# Reading a greasy patch: a nanobody against an HD/PDEase domain protein

## The site and the binder

How does a small protein hold on to a surface that is mostly oil with a few charges scattered through it? That is the problem this site poses. The target is a bacterial HD/PDEase domain-containing protein, or possibly one domain of it. HD domains take their name from conserved histidine and aspartate residues, and many of them are metal-dependent phosphohydrolases.

The region of interest combines helices and loops. Leu4, Leu7, Leu10, Val11, Leu12, Ala13, Pro14, Ile17, Leu45, Phe50, Trp78 and Ile79 offer mainly nonpolar surface. Among them sit Asp3, Lys8, Asn9, Lys48, Asp80 and His81, which are polar or charged. A binder has to cover the first group snugly without stranding the second group away from water or a suitable partner.

Target sequence: MNDLEALKNLVLAPYIIKATALIAVDRKVGGNQFRHSFSTLGILLDYKFFNDSILLKASLLHDFLEDLPDADVDEIRWIDHESKQVVELVLEVTKRKDETKSQYLERVLNSGSRNALILKCADRISNLTDLHRDTHTEQKISDYLDQTEKYVIPMAQKVNKDMVIELTDLVAKRREISKMMEDDKSGEKGHRNTI

The binder is a nanobody, a single antibody domain that usually makes contact through three loops, CDR1, CDR2 and CDR3. Its residues are numbered sequentially along the chain, not by an antibody scheme.

Starting nanobody: QVQLVESGGGLVQPGGSLRLSCAASGFTLSSVVSSWVRQAPGEGFEWVSSILPDGRTHDGDSAKGRFTTSRDDAKNTLYLQMSNLQPEDTGVYYCATIEWLSVRDFRVSWGQGTQVTVSS

Predicted complex (target, then binder):
């Protein structure tokens, strides 16, 4: 089956419908978690995961249980014939209540399925792409970049070398932008050699 | 220009039947996945059923055994035959489509909805 035919037979509507609950969940970078779920799906399509229906469906709901405090796994367990596998994948990439962020990322890195690693990498690429609009403190942004280097880039190394390249480039570019903002705030002036 | 127009809703007694229609223009329904979705008062959206380009259907729990989704390719129209309707089936019913133009480009379309009210 060619890639376009696989997509034309993919029933995404039930997952899109469930994901609309995320419209009410704002993001620090602007927009909402529903739009982020579509961005994550788009990244998976850019990386040519056209035939992995479980992965594509899970990308739409990967934040559902984490971001919606009243959400029940049963809301997504019975959507269609693949929903149980989709739920299993969503649970792999959902932080548990008593995990720290580091414990969560270490669990995904060390114990995650191949699709959990891919999904977490796509999720991180989506968040890093928009990070320049984030209103968190510079320390929280720096911690996020450190976590990406420590946990998510190693996930990508296990599953997709092009994701390694993209994650590395995004982290490096974001650190460059943070350094320029620091220099401007301190009153230091960059001097161009071409002036 | 893409349009989806639902019709056939109304007031019906419990146990009754209705047939909803969704007329499409600007694209061909047999080349897309088409879905029926409903929203009860004060609730979120609930998926009812889908029909694939090849005619296979997938039904949500609320539709199994009571509702039948079909498509008339000559009329470019999607149908939902509803039977044994109950008050909890009350809501606005929408048709929605996802058209893949390429592996990276798709169009989501929604109709305006048609009201179904089941009350004694």
């Amino acid at each position: 089956m060619n890639d376009l035919e696989a997509l034309k037979n993919l029933v995404l509507a039930p997952y899109i419908i469930k994901a609309t609950a995320l419209i009410a969940v704002d993001r620090k970078v602007g927009g909402n978690q529903f739009r982020h779920s579509f961005s994550t799906l788009g990244i998976l399509l850019d990386y040519k995961f056209f035939n992995d229906s479980i992965l594509l469906k899970a990308s739409l709901l990967h934040d559902f249980l984490e971001d919606l405090p009243d959400a029940d796994v049963d809301e997504i367990r019975w959507i269609d014939h693949e929903s149980k596998q989709v739920v299993e994948l969503v649970l792999e990439v959902t932080k548990r209540k008593d995990e720290t962020k580091s414990q969560y990322l270490e669990r995904v890195l060390n114990s995650g399925s191949r699709n959990a690693l891919i999904l977490k990498c796509a999720d991180r690429i989506s968040n890093l792409t928009d990070l320049h609009r984030d209103t968190h403190t510079e320390q929280k942004i720096s911690d996020y970049l450190d976590q990406t280097e420590k946990y998510v880039i190693p996930m990508a190394q296990k599953v997709n070398k092009d994701m390694v390249i993209e994650l590395t480039d995004l982290v490096a570019k974001r650190r460059e932008i943070s350094k320029m903002m620091e220099d401007d705030k301190s009153g230091e002036k960059g001097h161009r050699n071409t002036i | 220009q893409v349009q989806l127009v639902e019709s056939g809703g109304g007031l019906v007694q419990p146990g009754g039947s209705l047939r909803l229609s969704c007329a499409a223009s600007g694209f061909t329904l047999s080349s897309v996945v088409s879905s029926w979705v409903r929203q009860a008062p004060g609730e979120g959206f609930e998926w009812v059923s889908s029909i694939l380009p090849d005619g296979r259907t997938h039904d949500g729990d609320s539709a199994k055994g009571r509702f039948t989704t079909s498509r008339d390719d000559a009329k470019n129209t999607l149908y939902l035959q509803m039977s044994n309707l109950q008050p909890e089936d009350t809501g606005v019913y929408y048709c929605a489509t996802i058209e893949w133009l390429s592996v990276r480009d798709f169009r989501v379309s929604w109709g305006q909805g048609t009201q179904v009210t089941v009350s004694s």

All structures here are modelled, and each sequence change is judged by how a structure prediction model scores the interface, not by any measurement. Each mutant is compared with the template, meaning the best design so far. A change enters the template only if the mutant is predicted to be better.

## Across the three loops

Ser50 lies in the binder's CDR2 and has a small, polar side chain. What happens if it becomes the largest side chain available, Ser50 to Trp? The mutant underperforms the template in silico, so Ser50 stays. The model does not settle on a reliable placement for either version, so contacts cannot explain the result. One possibility is that a bulky indole is hard to fit where a small serine sits.

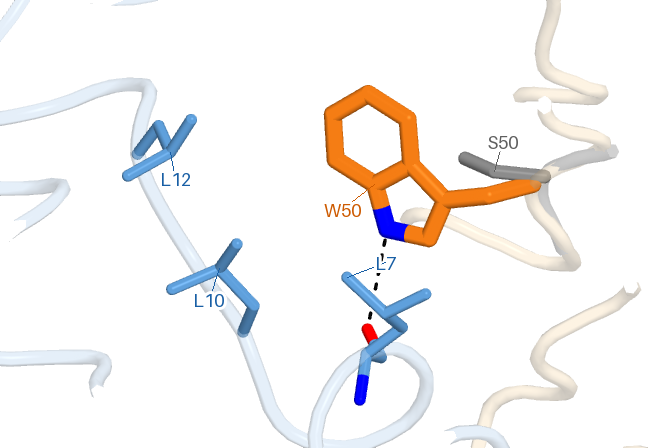
Ser50 to Trp, with the old side chain in gray, the new one in orange and target residues Leu7, Leu10 and Leu12 in blue. The close-ups each come from a single predicted structure, whose polar contacts are dashed; the description keeps to bonds found in a majority of the models.

Next comes the binder's CDR3, where Ile98 is already hydrophobic. Would a broad aromatic ring cover more of an oily target, as in Ile98 to Trp? Predicted affinity is lower, and the template keeps Ile98. Again there is no trustworthy pose before or after, so the cause stays open. Tryptophan is much larger than isoleucine, and that extra size may be the difficulty.

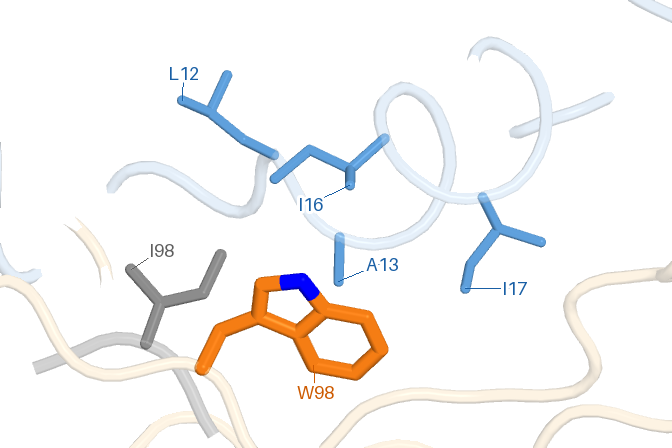
Ile98 to Trp, drawn with target residues Leu12, Ala13, Ile16 and Ile17.

In the binder's CDR1, consider Val33 to Pro. Both side chains are small and nonpolar, but proline also stiffens the backbone. Does the loop tolerate that? The change is predicted to be harmful, and Val33 remains. Neither pose is dependable enough to show a lost contact. The backbone restriction that proline brings is a plausible reason, though only an inference.

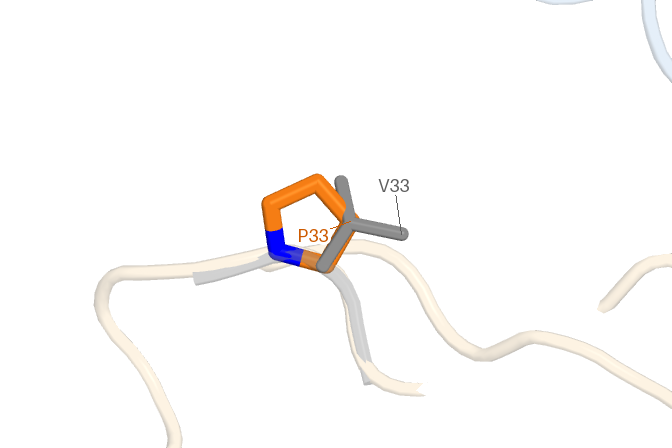
Val33 to Pro, with the old binder laid onto the new pose and no target residue close enough to be drawn.

Back in CDR2, Leu52 to Met swaps a branched hydrophobic side chain for a longer, more flexible one. Is that close enough to be neutral? It is not, by this prediction: the mutant is expected to bind worse than the template, which keeps leucine. With no firm placement for either residue, the contacts are silent. Methionine's greater flexibility could carry a cost on being held in place.

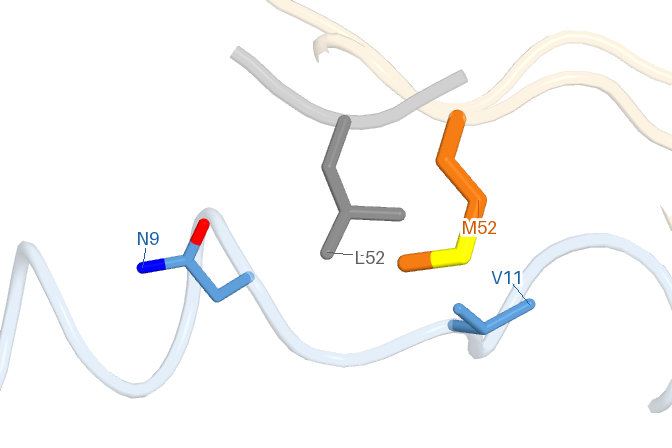
Leu52 to Met, drawn with target residues Asn9 and Val11.

A gentler test still is Val103 to Ile in CDR3, which adds a single methylene group. Can so small an addition matter? The model says yes, and this change is expected to reduce affinity, leaving Val103 in the template. The interface remains too uncertain to say what the added carbon meets. It may simply be too much bulk for the space, but nothing in the contacts confirms that.

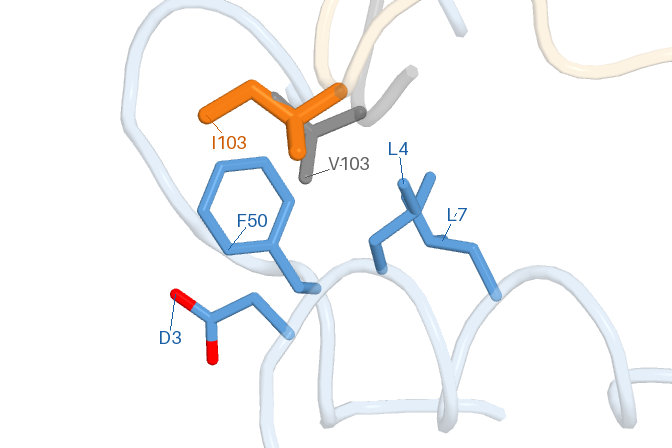
Val103 to Ile, drawn with target residues Asp3, Leu4, Leu7 and Phe50.

## The end of CDR3, and the loops around it

Beside Val103 is Arg104, long and positively charged. What if the charge goes and an aromatic ring arrives, with Arg104 to Tyr? This mutant outperforms the template in silico, and Tyr104 is carried forward. The arginine has no reliable contacts to compare, but the tyrosine lies lightly against the target's Leu45, Asp46 and Phe50. An aromatic ring suits nonpolar neighbours such as Leu45 and Phe50, which may be part of the gain.

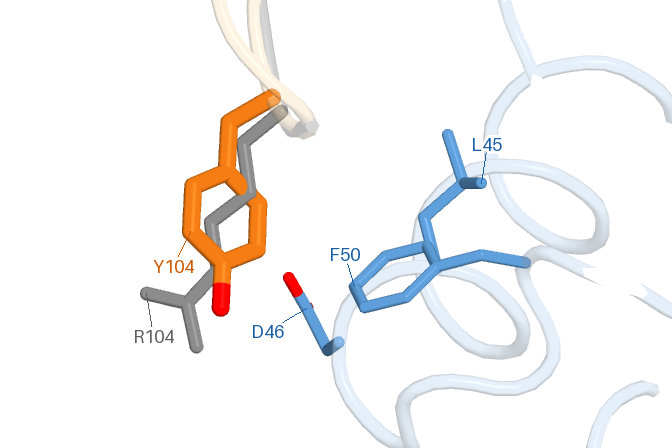
Arg104 to Tyr, drawn with target residues Leu45, Asp46 and Phe50.

With Tyr104 in place, look at His58 in CDR2. Does a larger aromatic side chain help here, as in His58 to Tyr? It is predicted to be harmless, with no clear gain or loss, so His58 stays in the template. The histidine makes only slight contact with the target's Val11 and His81, while the tyrosine presses more fully against the same two residues. Better contact at one position, then, need not raise the prediction for the whole interface.

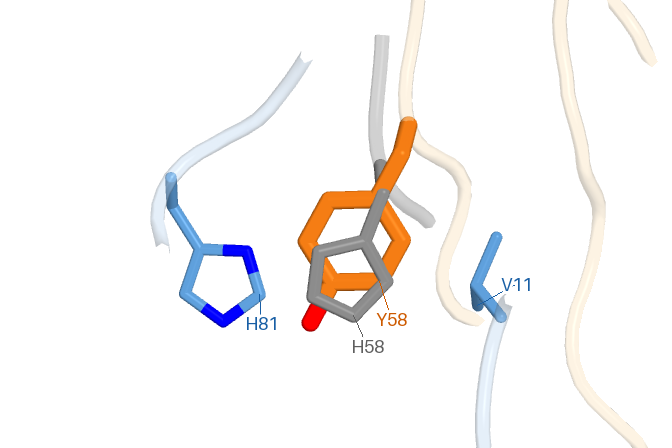
His58 to Tyr in the Tyr104 template, drawn with target residues Val11 and His81.

Ser31, in CDR1, can be stripped of its side chain altogether by Ser31 to Gly. Is anything missed? Apparently not: predicted affinity is about the same, and the template is left unchanged. Serine grazes the target's Lys8, and glycine does too. The serine hydroxymethyl group therefore seems to contribute little here.

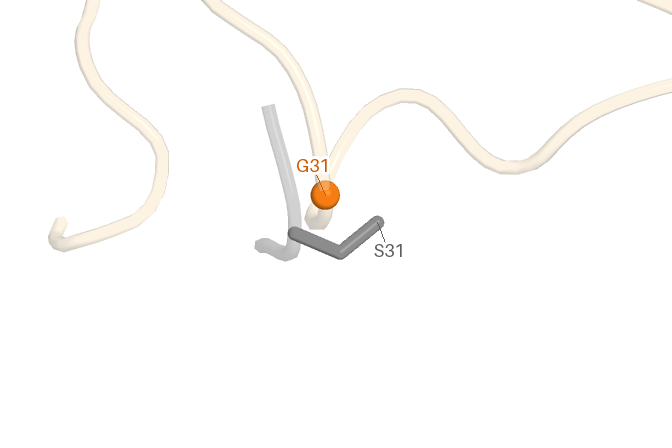
Ser31 to Gly, with no target residue close enough to be drawn.

Pro53 in CDR2 is compact and rigid. Could a tyrosine reach further across the target, with Pro53 to Tyr? The mutant is predicted to bind worse, and proline is retained. In the template, Pro53 lightly meets the target's Lys8 and Asn9. With tyrosine, the model no longer offers a dependable placement. The larger ring may not fit in the room that the compact proline occupies.

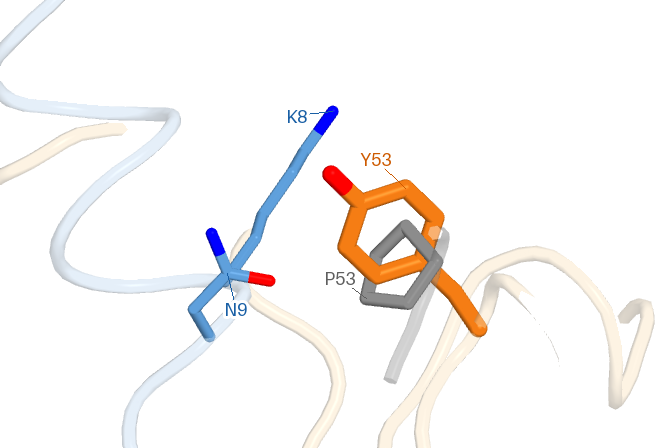
Pro53 to Tyr, drawn with target residues Lys8 and Asn9.

Now return to Ile98 in CDR3, with a smaller aromatic than before: Ile98 to Phe. Is phenylalanine a workable compromise? Here the template wins by a wide margin, and the change is expected to reduce affinity strongly. Ile98 rests closely against the target's Leu12, and that well-defined arrangement is lost in the mutant. Together with the tryptophan mutant, this suggests that a flat aromatic ring is a poor substitute for branched isoleucine at this position.

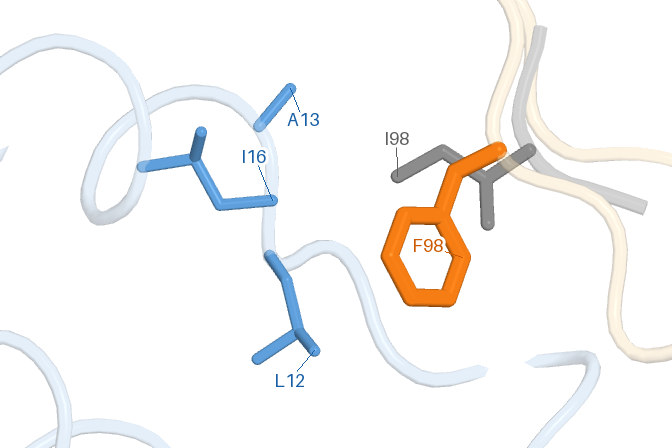
Ile98 to Phe, drawn with target residues Leu12, Ala13 and Ile16.

## The end of CDR1

Ser35 closes CDR1. Replacing it by Ser35 to Asp puts a negative charge near a largely nonpolar surface. Does the charge cost more than it gives? The mutant is predicted to bind far better than the template, and Asp35 is carried forward alongside Tyr104. The serine only brushes the target's Ala13, whereas the aspartate sits firmly against it. Aspartate is somewhat larger than serine, which fits the fuller contact. Yet a closer approach to one alanine does not obviously account for so large a gain, and the contacts show no charged partner on the target.

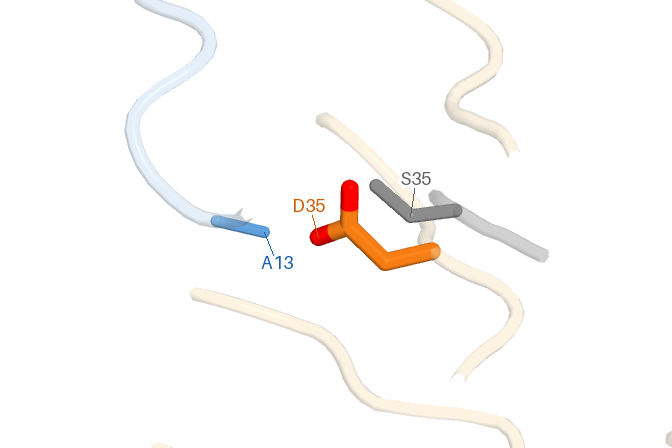
Ser35 to Asp, drawn with target residue Ala13.

## CDR2 against the target's loop

Ser50 is worth a second look in this new template. If tryptophan is very large, what about a mid-sized hydrophobic side chain, Ser50 to Ile? The mutant falls far below the template in silico, and serine stays. Ser50 lies snugly against the target's Val11, but with isoleucine the model loses its confident placement. Isoleucine would seem a natural match for valine by polarity, so size is the likelier problem, in keeping with the tryptophan result.

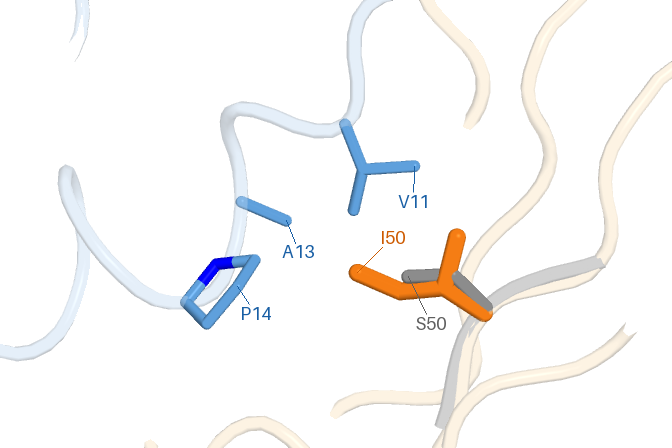
Ser50 to Ile, with the mutant laid onto the earlier design's pose and target residues Val11, Ala13 and Pro14 drawn.

His58 to Tyr also deserves another try, because the template now contains Asp35. Does the same change give the same answer? This time it is predicted to be helpful, and Tyr58 joins the template. Histidine again makes slight contact with the target's Val11 and His81. Tyrosine settles against Asp80 and His81 and forms a hydrogen bond to His81. Elsewhere, the binder's Pro53 gains close contact with Asn9, while Ser50 gives up its contact with Val11. Tyrosine combines an aromatic ring with a polar hydroxyl, which suits a mixed neighbourhood like this one.

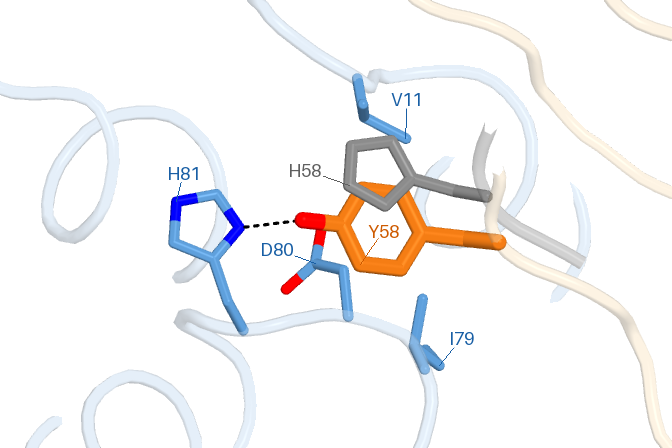
His58 to Tyr in the template with Asp35, drawn with target residues Val11, Ile79, Asp80 and His81.

If tyrosine works at one CDR2 position, does it work at another? Leu52 to Tyr puts the question. The predicted loss is large, and Leu52 is kept. Leucine fits against the target's Val11, a simple pairing of nonpolar side chains, and the mutant has no reliable pose to replace it. Tyrosine's bulk and its polar hydroxyl are both less suited to that role.

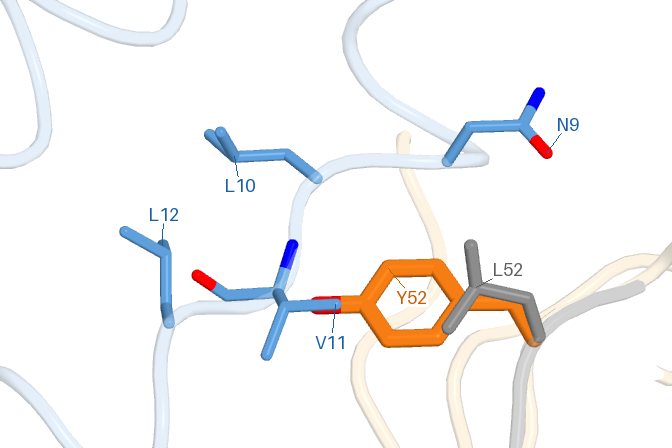
Leu52 to Tyr, with the mutant laid onto the earlier design's pose and target residues Asn9, Leu10, Val11 and Leu12 drawn.

One more CDR2 change keeps size and polarity close to the original: Pro53 to Val. Is a small nonpolar side chain all that this position needs? Evidently more is involved, since predicted affinity is much lower and proline remains. Pro53 sits closely against the target's Asn9, while valine makes only glancing contact with Lys8 and Asn9. Proline's rigidity may help hold the loop in a favorable shape.

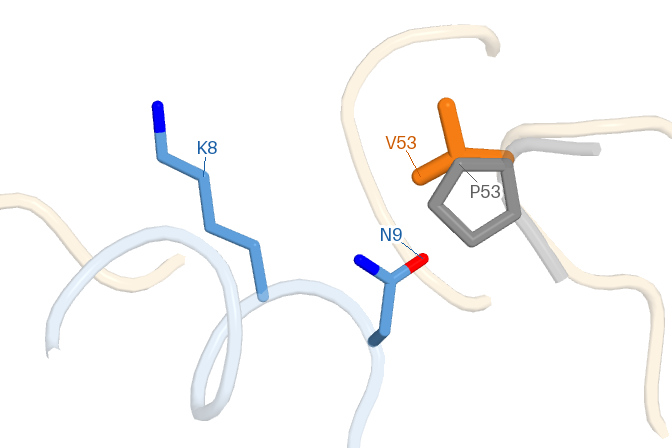
Pro53 to Val, drawn with target residues Lys8 and Asn9.

The best design overall therefore carries three changes from the start: Ser35 to Asp, His58 to Tyr and Arg104 to Tyr. It is predicted to bind far better than the starting nanobody, and its modelled interface is now confident.

Final nanobody: QVQLVESGGGLVQPGGSLRLSCAASGFTLSSVVSDWVRQAPGEGFEWVSSILPDGRTYDGDSAKGRFTTSRDDAKNTLYLQMSNLQPEDTGVYYCATIEWLSVYDFRVSWGQGTQVTVSS

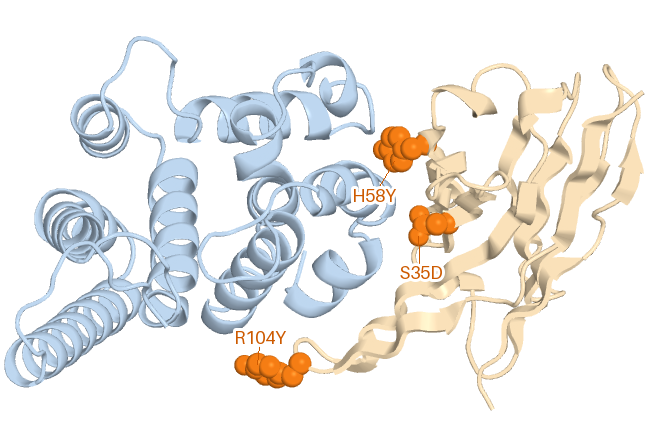
The whole final complex, with the target in pale blue, the binder in pale orange and the side chains that differ from the start shown as orange spheres.

## What this target wants from a binder

The predictions favor a compact hydrophobic core with polar groups placed selectively. In CDR3, Ile98 covers the target's Leu12, and both larger aromatics tried there score worse. Val103 nestles among Asp3, Leu4, Leu7 and Phe50, and even isoleucine is disfavored. Between them, Trp100 contacts Leu7 and Lys8 and its side chain hydrogen-bonds to the backbone of Leu7. It looks important, but no change tests it. Tyrosine is favored over arginine at position 104, though its contacts are light.

In CDR2, leucine is the best of the three residues tried at position 52, where it meets Val11. Proline is the best of three at position 53, beside Asn9. Position 50 favors small serine over tryptophan or isoleucine. Tyrosine at 58 can engage Asp80 and His81, but its benefit appears only once Asp35 is present, so it should be judged in context.

In CDR1, Asp35 against Ala13 brings a large predicted gain that its contacts only partly explain. Val33 meets Asn9 and Val11, and proline is disfavored there, while position 31 seems indifferent to losing its side chain. The framework also takes part: Val37 meets Ile17, and Trp47 meets Pro14 and Ile79, although neither is tested.

The general advice is to preserve close-fitting aliphatic residues, to avoid adding bulk simply because the target is greasy, and to retest a neutral change when its surroundings improve. These are the preferences of a model, and whether any of these nanobodies really binds remains unknown.